Fitting a minibinder to a putative adenylyl-sulfate kinase

A binder for this site on a bacterial putative adenylyl-sulfate kinase faces a mixed surface, where nonpolar side chains lie among serines, threonines and charges of both signs. It has to cover the greasy groups while replacing the hydrogen bonds that polar groups give up when water is pushed aside.

Target sequence: MVIWMTGISGAGKTTIANSIIKSYKHKFPNLVNLDGDVIRQMYEDDLGYEEKDRIRQIKRIQKLCLFLENQNLIVIVSALYSNTELMDWNRKNFSEYFEIYLKATIDLVKERDPKGIYEKFAKGEEKNLVGLDIAWHEPKKPNLVIDMDKTKSFSDVKKNIIKNLHFLK

Starting minibinder, 84 residues: GLEEKRANFRRVLEGHLARKRRYYRERFGMSADDAAEAVELVRAEALENMDDFLAENSSDPADYIAPLNFTMSLVVVAQRRRKQ

Folding the sequences together gives this model.
Amino acid sequence: MVIWMTGISGAGKTTIANSIIKSYKHKFPNLVNLDGDVIRQMYEDDLGYEEKDRIRQIKRIQKLCLFLENQNLIVIVSALYSNTELMDWNRKNFSEYFEIYLKATIDLVKERDPKGIYEKFAKGEEKNLVGLDIAWHEPKKPNLVIDMDKTKSFSDVKKNIIKNLHFLK
Amino acid sequence: GLEEKRANFRRVLEGHLARKRRYYRERFGMSADDAAEAVELVRAEALENMDDFLAENSSDPADYIAPLNFTMSLVVVAQRRRKQ
Repeated sequence: MVIWMTGISGAGKTTIANSIIKSYKHKFPNLVNLDGDVIRQMYEDDLGYEEKDRIRQIKRIQKLCLFLENQNLIVIVSALYSNTELMDWNRKNFSEYFEIYLKATIDLVKERDPKGIYEKFAKGEEKNLVGLDIAWHEPKKPNLVIDMDKTKSFSDVKKNIIKNLHFLK
Repeated sequence: GLEEKRANFRRVLEGHLARKRRYYRERFGMSADDAAEAVELVRAEALENMDDFLAENSSDPADYIAPLNFTMSLVVVAQRRRKQ
């Protein structure tokens, strides 16, 4: 099973995934976290942030997910870039697939800015940010959409996701 | 025991809220009243969830900091939208 969480940088993917793992890993030892930023670090940051390299990053993550799913692991993915072809591939190739879209405005993610990338972009010190100088392609068929701009707290988001993940029962 | 864990959670919470209050006042020019309101809402949320968090295995209050930052950013955005 692959649980794929997508959204622009700063939408909350990593914080939510880490919290779910922390709450449930003891009950589900086959639950694993596949964070896109951690994967970049594992490959020594060999891929850039241009659109072509973002597509390569997602395809790399997809291969890792297949490898892990085939060993009966439940994979929670935090991945930024999305397009119709990549998401259709997920639906076709994973044995069981659940797609979560963390929908957030640029204004919200600038406020969070956990990596400082939006501040650097505003100063001209950063490039290739999805939602600014790279087009954001919203997922067309997510199983769950969470509107972060209408969300009041972290607990509300986590509870909403947990309610929709039936394997946690 | 549990009272020591609660006391430690509250200590970490208050230290972090003080840092975030200063951050939002300095970076975003928030008024003292607006920053105090945001901190109060985040404190209430954290305390409401404290015992559930402490019941989890390997709970370290430092692990609640990212959820706190998450909630704070939502509270601040909501506060700005009410004033527009």

At the start, the binder's helix 3 lies across the site, while helix 2 makes polar contacts alongside it. Each trial mutates the baseline, meaning the best design so far, and is judged against it. All structures and binding effects here are computed, and experiments would be needed to confirm them.

1. What happens with N57G in the loop after helix 2 and F70M in helix 3? The modelled interface improves, and both mutations enter the baseline. Gly57 gives up the asparagine's contact with target His26. Met70 keeps the phenylalanine's target partners, Gly12, Thr15, Ile16, Met148 and Phe154, and also reaches Arg112. Elsewhere, binder Asn49 and Phe53 settle against target Ser155 and Phe154, respectively, and binder Arg81 gains a hydrogen bond to target Thr105. A flexible methionine may let the helices seat better than a rigid ring does, though a more pliable loop could also contribute.

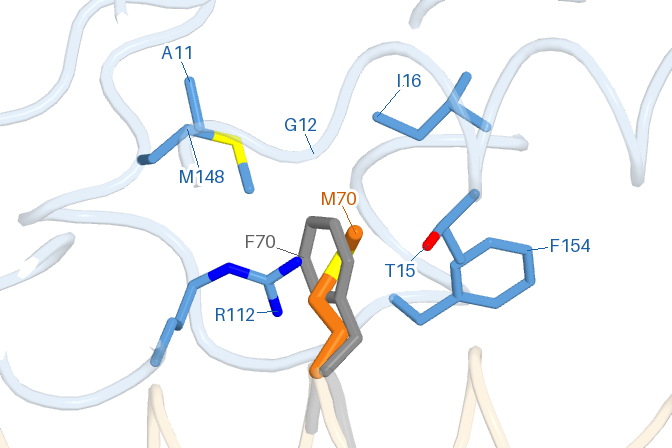
F70M beside target Gly12, Thr15, Ile16, Arg112, Met148 and Phe154, with the old side chain gray, the new one orange and target residues blue. Here and below, any dashes link polar atoms that lie close in one sampled model; the discussion ignores those that don't recur across predictions.

2. How does helix 2 respond to N49S and E56G? Predicted affinity is essentially unchanged, so the baseline stays. Asn49 rests against target Ser155 and hydrogen-bonds to Lys159, whereas serine only grazes Ser155. Glu56 lies against target Ser23, whereas glycine just brushes Lys22. Binder Asp52 and Phe53 also lose their contacts with target Lys159 and Phe154, but binder Glu45 no longer sits near the like charge of target Asp156. That relief may offset the losses.

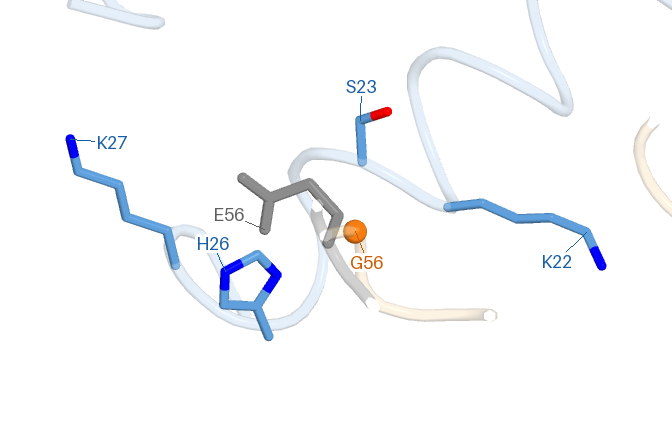
E56G with target Lys22, Ser23, His26 and Lys27.

3. What follows from M70W and T71A in the middle of helix 3? The variant performs about as well in silico, but in a different pose, and is not adopted. In the baseline, Met70 nestles among target Ile16, Met148 and Phe154, while Thr71 touches target Ser153 and hydrogen-bonds to the backbone of Phe154. Trp70 instead meets target Leu34, Ile39 and Met42, and Ala71 meets target Phe67 and Leu68. Because this is another nonpolar patch, the tie is no evidence that the original site accepts either mutation.

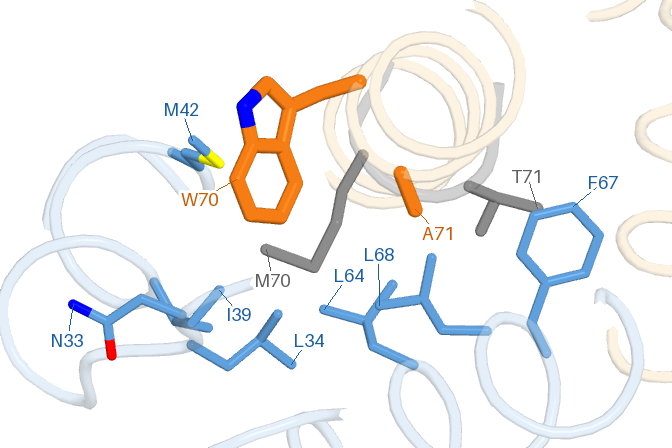
M70W and T71A, with the binders superimposed, near target Leu34, Ile39, Met42, Phe67 and Leu68.

4. What do F28K in helix 1 and E56D in helix 2 do together? The variant is predicted to bind more tightly and becomes the baseline. Phe28 hardly reaches target Glu111, but Lys28 forms a salt bridge with it, as suits an amine beside a carboxylate. Asp56 keeps the contact with target Ser23, adds a hydrogen bond to it, touches Lys22 and pairs with Lys158. These gains plausibly outweigh a lost salt bridge between binder Arg27 and target Glu119, although neither mutation can be credited alone.

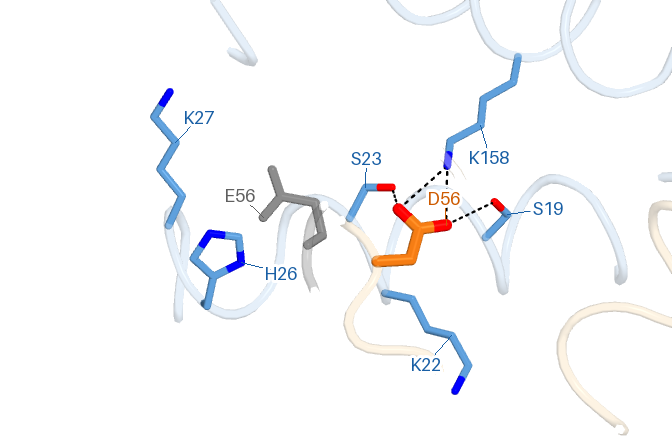
E56D with target Ser19, Lys22, Ser23 and Lys158.

5. How do D56T in helix 2 and L74Y in helix 3 fare? Predicted affinity falls sharply, and neither is kept. Thr56 still touches target Ser23 but lacks the aspartate's hydrogen bond, Lys22 contact and Lys158 salt bridge. Tyr74 has the same target neighbours as leucine: Leu108, Met148, Thr151, Lys152 and Ser153. Binder Arg80 even gains a salt bridge to target Asp107. The lost polar contacts or an awkward fit of the larger ring may be responsible, but the contacts alone do not explain so large a drop.

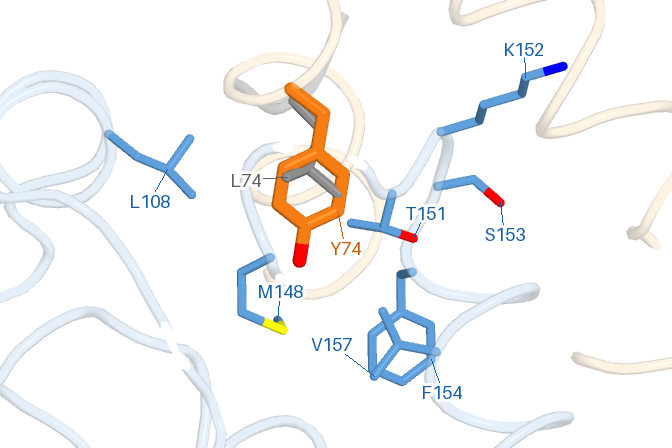
L74Y among target Leu108, Met148, Thr151, Lys152 and Ser153.

6. What is the effect of Y24N in helix 1 with S73Y in helix 3? The design underperforms badly in silico and is set aside. It has no reliable bound structure, so only the old contacts offer clues. Tyr24 lies against target Glu111 and hydrogen-bonds to it, across a distance that asparagine may not span. Ser73 sits against target Arg112, where a tyrosine ring may lack room.

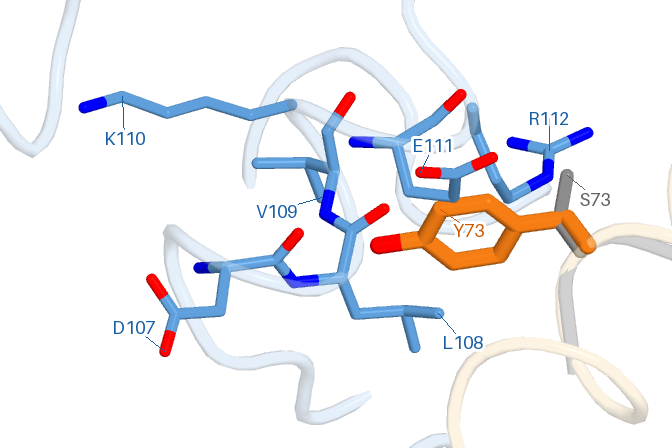
S73Y overlaid on the baseline's pose, near target Leu108, Glu111 and Arg112.

7. What comes of E45D in helix 2 and N69D in helix 3? Predicted affinity rises, and both mutations are carried forward. Asp45 retains the glutamate's hydrogen bond to target Ser153, loses its packing against that residue, and remains near the like charge of target Asp156. Binder position 69 has no lasting target contact as either asparagine or aspartate. The contacts therefore leave this gain unexplained.

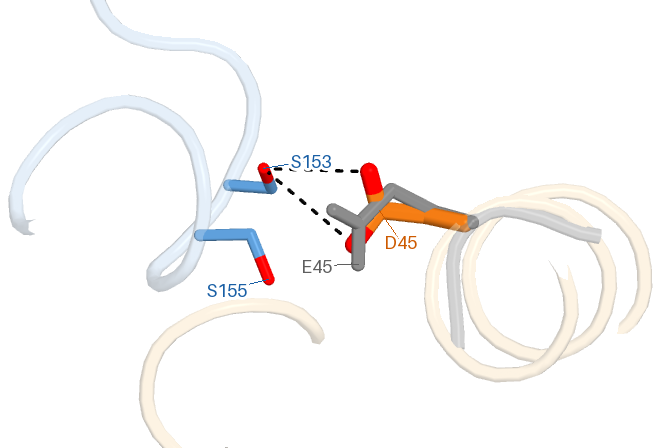
E45D with target Ser153 and Ser155.

8. What about D33A in helix 2 and P61D in helix 3? The modelled interface is about as good as before, and the baseline stands. Neither position engages the target steadily before or after mutation. The result is consistent with both lying outside the binding surface, where moving a negative charge has little effect.

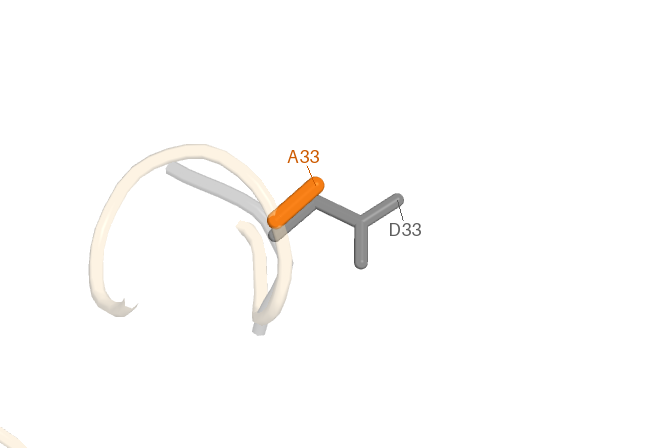
D33A, with no target residue close enough to be drawn.

9. How does the design respond to S58Y in the loop and P67F in helix 3? It is predicted to bind more weakly, so both are dropped. Tyr58 reaches target Lys22, which the serine does not, and binder Phe67 adds target Ser19 to the proline's contacts with Thr15 and Phe154. However, binder Asp63 loses its packing and salt bridge with target Lys22, and binder Asp52 loses its bridge to target Lys159. The added aromatic contact seems to come at the price of more useful charge pairs.

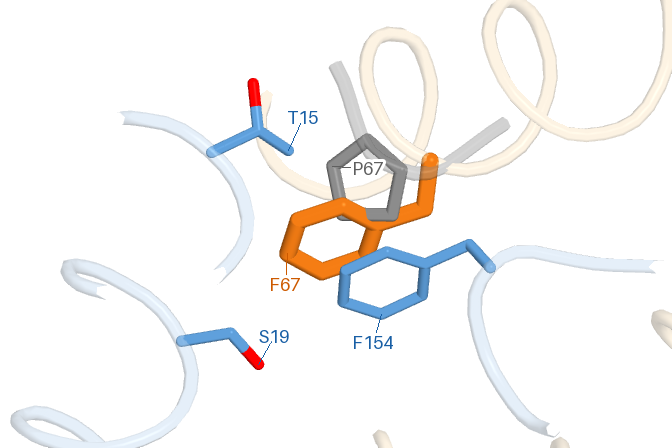
P67F with target Thr15, Ser19 and Phe154.

10. What results from F53M in helix 2 and T71I in helix 3? The modelled interface deteriorates severely, leaving no trustworthy pose, and the baseline is retained. Both original residues engage target Phe154: Phe53 leans on it, while Thr71 hydrogen-bonds to its backbone and touches neighbouring Ser153. Isoleucine is branched like threonine but has no hydroxyl, so it could leave a backbone group covered and unpaired. Losing the ring at binder position 53 may add to the cost.

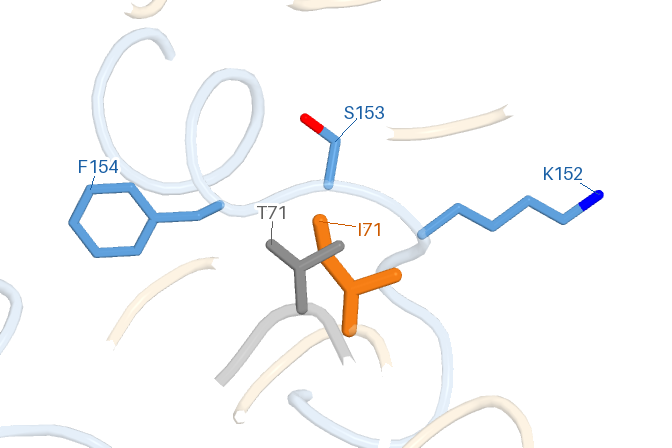
T71I with target Lys152, Ser153 and Phe154.

11. What do R80K and R81Y do near the end of helix 3? Predicted affinity falls steeply, and the pair is discarded. The variant cannot be placed on the target with confidence. In the baseline, Arg80 forms a salt bridge with target Glu111, while Arg81 hydrogen-bonds to target Thr105 and lies against Asp149 in another salt bridge. Lysine preserves charge and tyrosine does not, which makes R81Y the likelier cause, although the trial does not separate them.

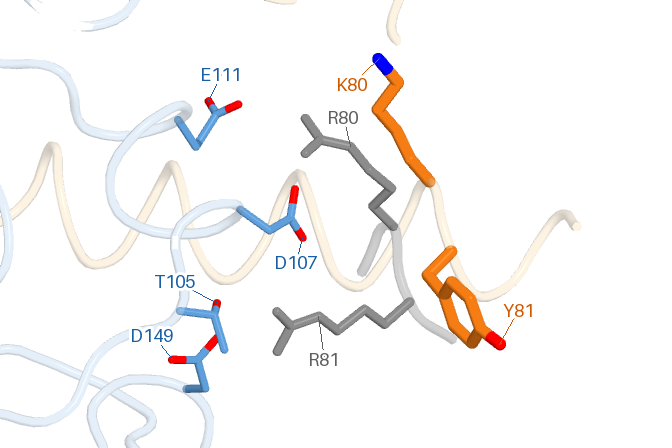
R80K and R81Y overlaid on the baseline's pose, with target Thr105, Asp107, Glu111 and Asp149.

12. How does helix 3 take D63P and L74E? This variant greatly underperforms in silico, has no dependable pose and is not kept. Proline cannot reproduce the salt bridge from Asp63 to target Lys22, and it may distort the helix. Glutamate puts a charge where Leu74 fits against target Leu108 and Met148, and stripping water from a carboxylate in such surroundings is usually costly. Either mutation could account for the result.

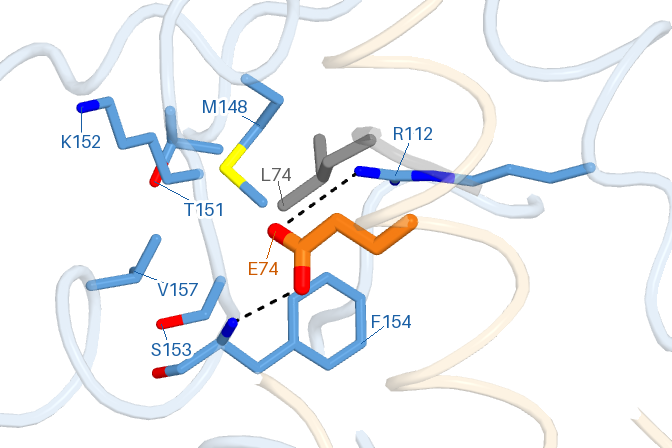
L74E with target Arg112, Met148, Thr151, Lys152 and Ser153.

13. What if R81Y is paired with D56L in helix 2? The design is predicted to bind far more weakly, with no convincing bound arrangement, and the baseline holds. Asp56, which in the current baseline only rests against target Ser23, becomes a greasy residue in a polar neighbourhood. Tyrosine again removes the charge that binder Arg81 offers target Asp149. A second large loss strengthens the suspicion of R81Y, though it still has a companion mutation.

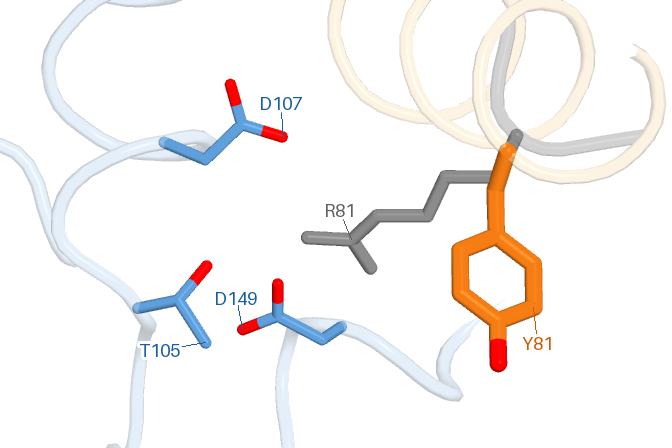
R81Y overlaid on the baseline's pose, with target Thr105, Asp107 and Asp149.

14. How do the adjacent helix 2 mutations D52N and F53W perform? The modelled interface deteriorates, and neither is adopted. Asp52 makes a salt bridge with target Lys159, which neutral Asn52 scarcely reaches. Trp53 trades the phenylalanine's packing against target Phe154 for a hydrogen bond to Ser155. Binder Arg81 also loses its packing against target Asp149. The new hydrogen bond apparently cannot repay these losses, even with binder Asp45 no longer close to target Asp156.

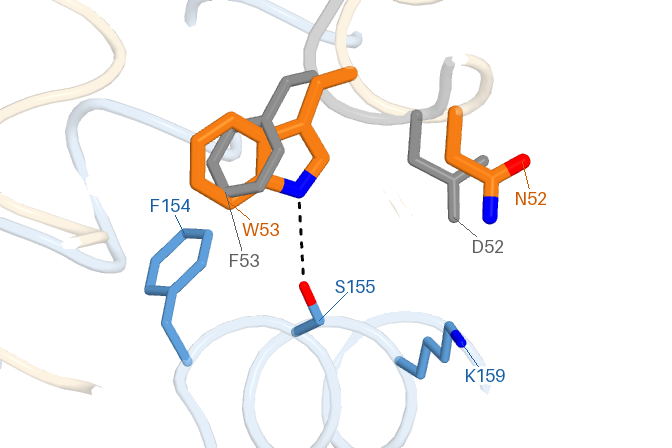
D52N and F53W with target Phe154, Ser155 and Lys159.

15. What happens when helix 3 receives T71H and S73E? Predicted affinity falls a long way, so the baseline remains. His71 still touches target Ser153 but loses the threonine's hydrogen bond to the Phe154 backbone. Glu73 adds a salt bridge to the serine's contact with target Arg112, and binder Asp45 and Asn49 gain hydrogen bonds to target Ser155. Meanwhile, binder Tyr24 and Lys28 both let go of target Glu111, perhaps because the new carboxylate repels it. The backbone bond and the helix 1 contacts together appear to matter more than those gained.

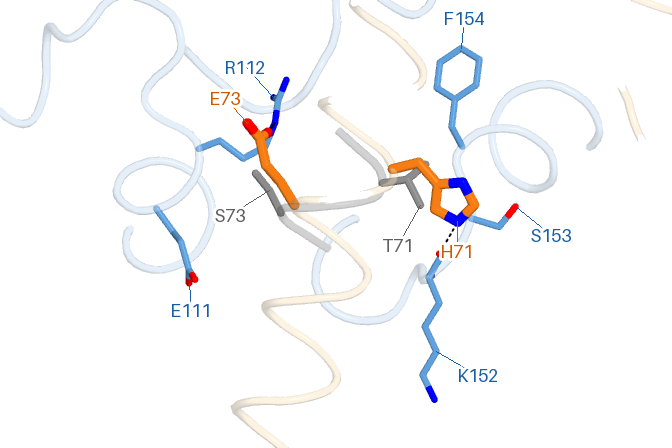
T71H and S73E with target Glu111, Arg112, Ser153 and Phe154.

16. What is the effect of L74D and R80Q in helix 3? The variant underperforms by a wide margin in silico and is not retained. No reliable pose emerges. Aspartate brings a charge to the leucine's place between target Leu108 and Met148, and glutamine cannot keep the salt bridge from Arg80 to target Glu111. Tyrosine, glutamate and aspartate at binder position 74 all accompany large losses, suggesting that both the size and the nonpolar character of leucine matter, though none is tested alone.

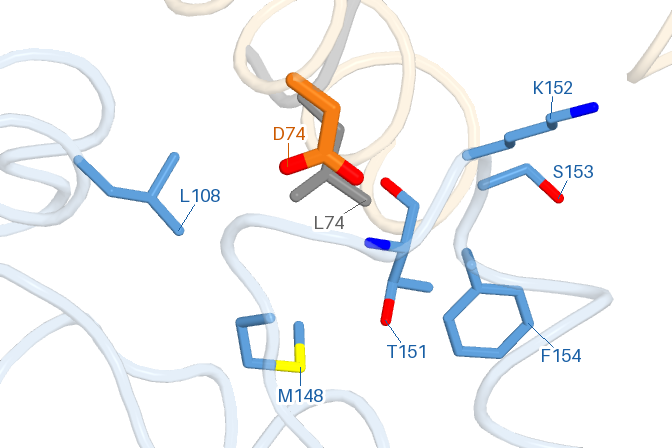
L74D overlaid on the baseline's pose, with target Leu108, Met148, Thr151 and Ser153.

The best design overall is the one from trial 7, carrying F28K, E45D, E56D, N57G, N69D and F70M. It far outperforms the start in silico, and its interface is predicted with confidence.

Final sequence: GLEEKRANFRRVLEGHLARKRRYYRERKGMSADDAAEAVELVRADALENMDDFLADGSSDPADYIAPLDMTMSLVVVAQRRRKQ

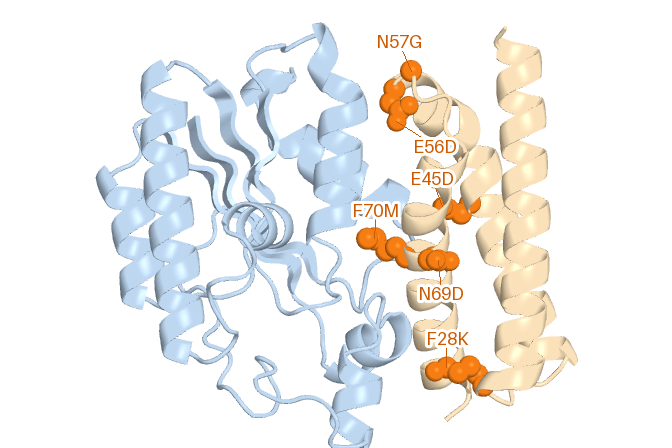
The final complex, with the target pale blue, the binder pale orange and the side chains that differ from the start as orange spheres.

The predictions favor a binder with a nonpolar centre of moderate bulk: flexible Met70 against target Ile16, Met148 and Phe154, Leu74 against target Leu108 and Met148, and Phe53 and Pro67 against target Phe154. Beside these, they favor Thr71, whose hydroxyl can bond to the target backbone, and a small residue such as Ser73 against target Arg112.

Around that centre, the models prefer complementary polar groups. Binder Tyr24, Lys28 and Arg80 surround target Glu111, binder Arg81 engages target Asp149 and Thr105, and binder Asp52 and Asp63 pair with target Lys159 and Lys22. Since the mutations come in pairs, each preference is an inference. On that footing, the predictions argue against a charge or large ring at binder position 74, against losing the hydroxyl at 71 or the arginine at 81, and against adding bulk or new contacts at the expense of existing salt bridges.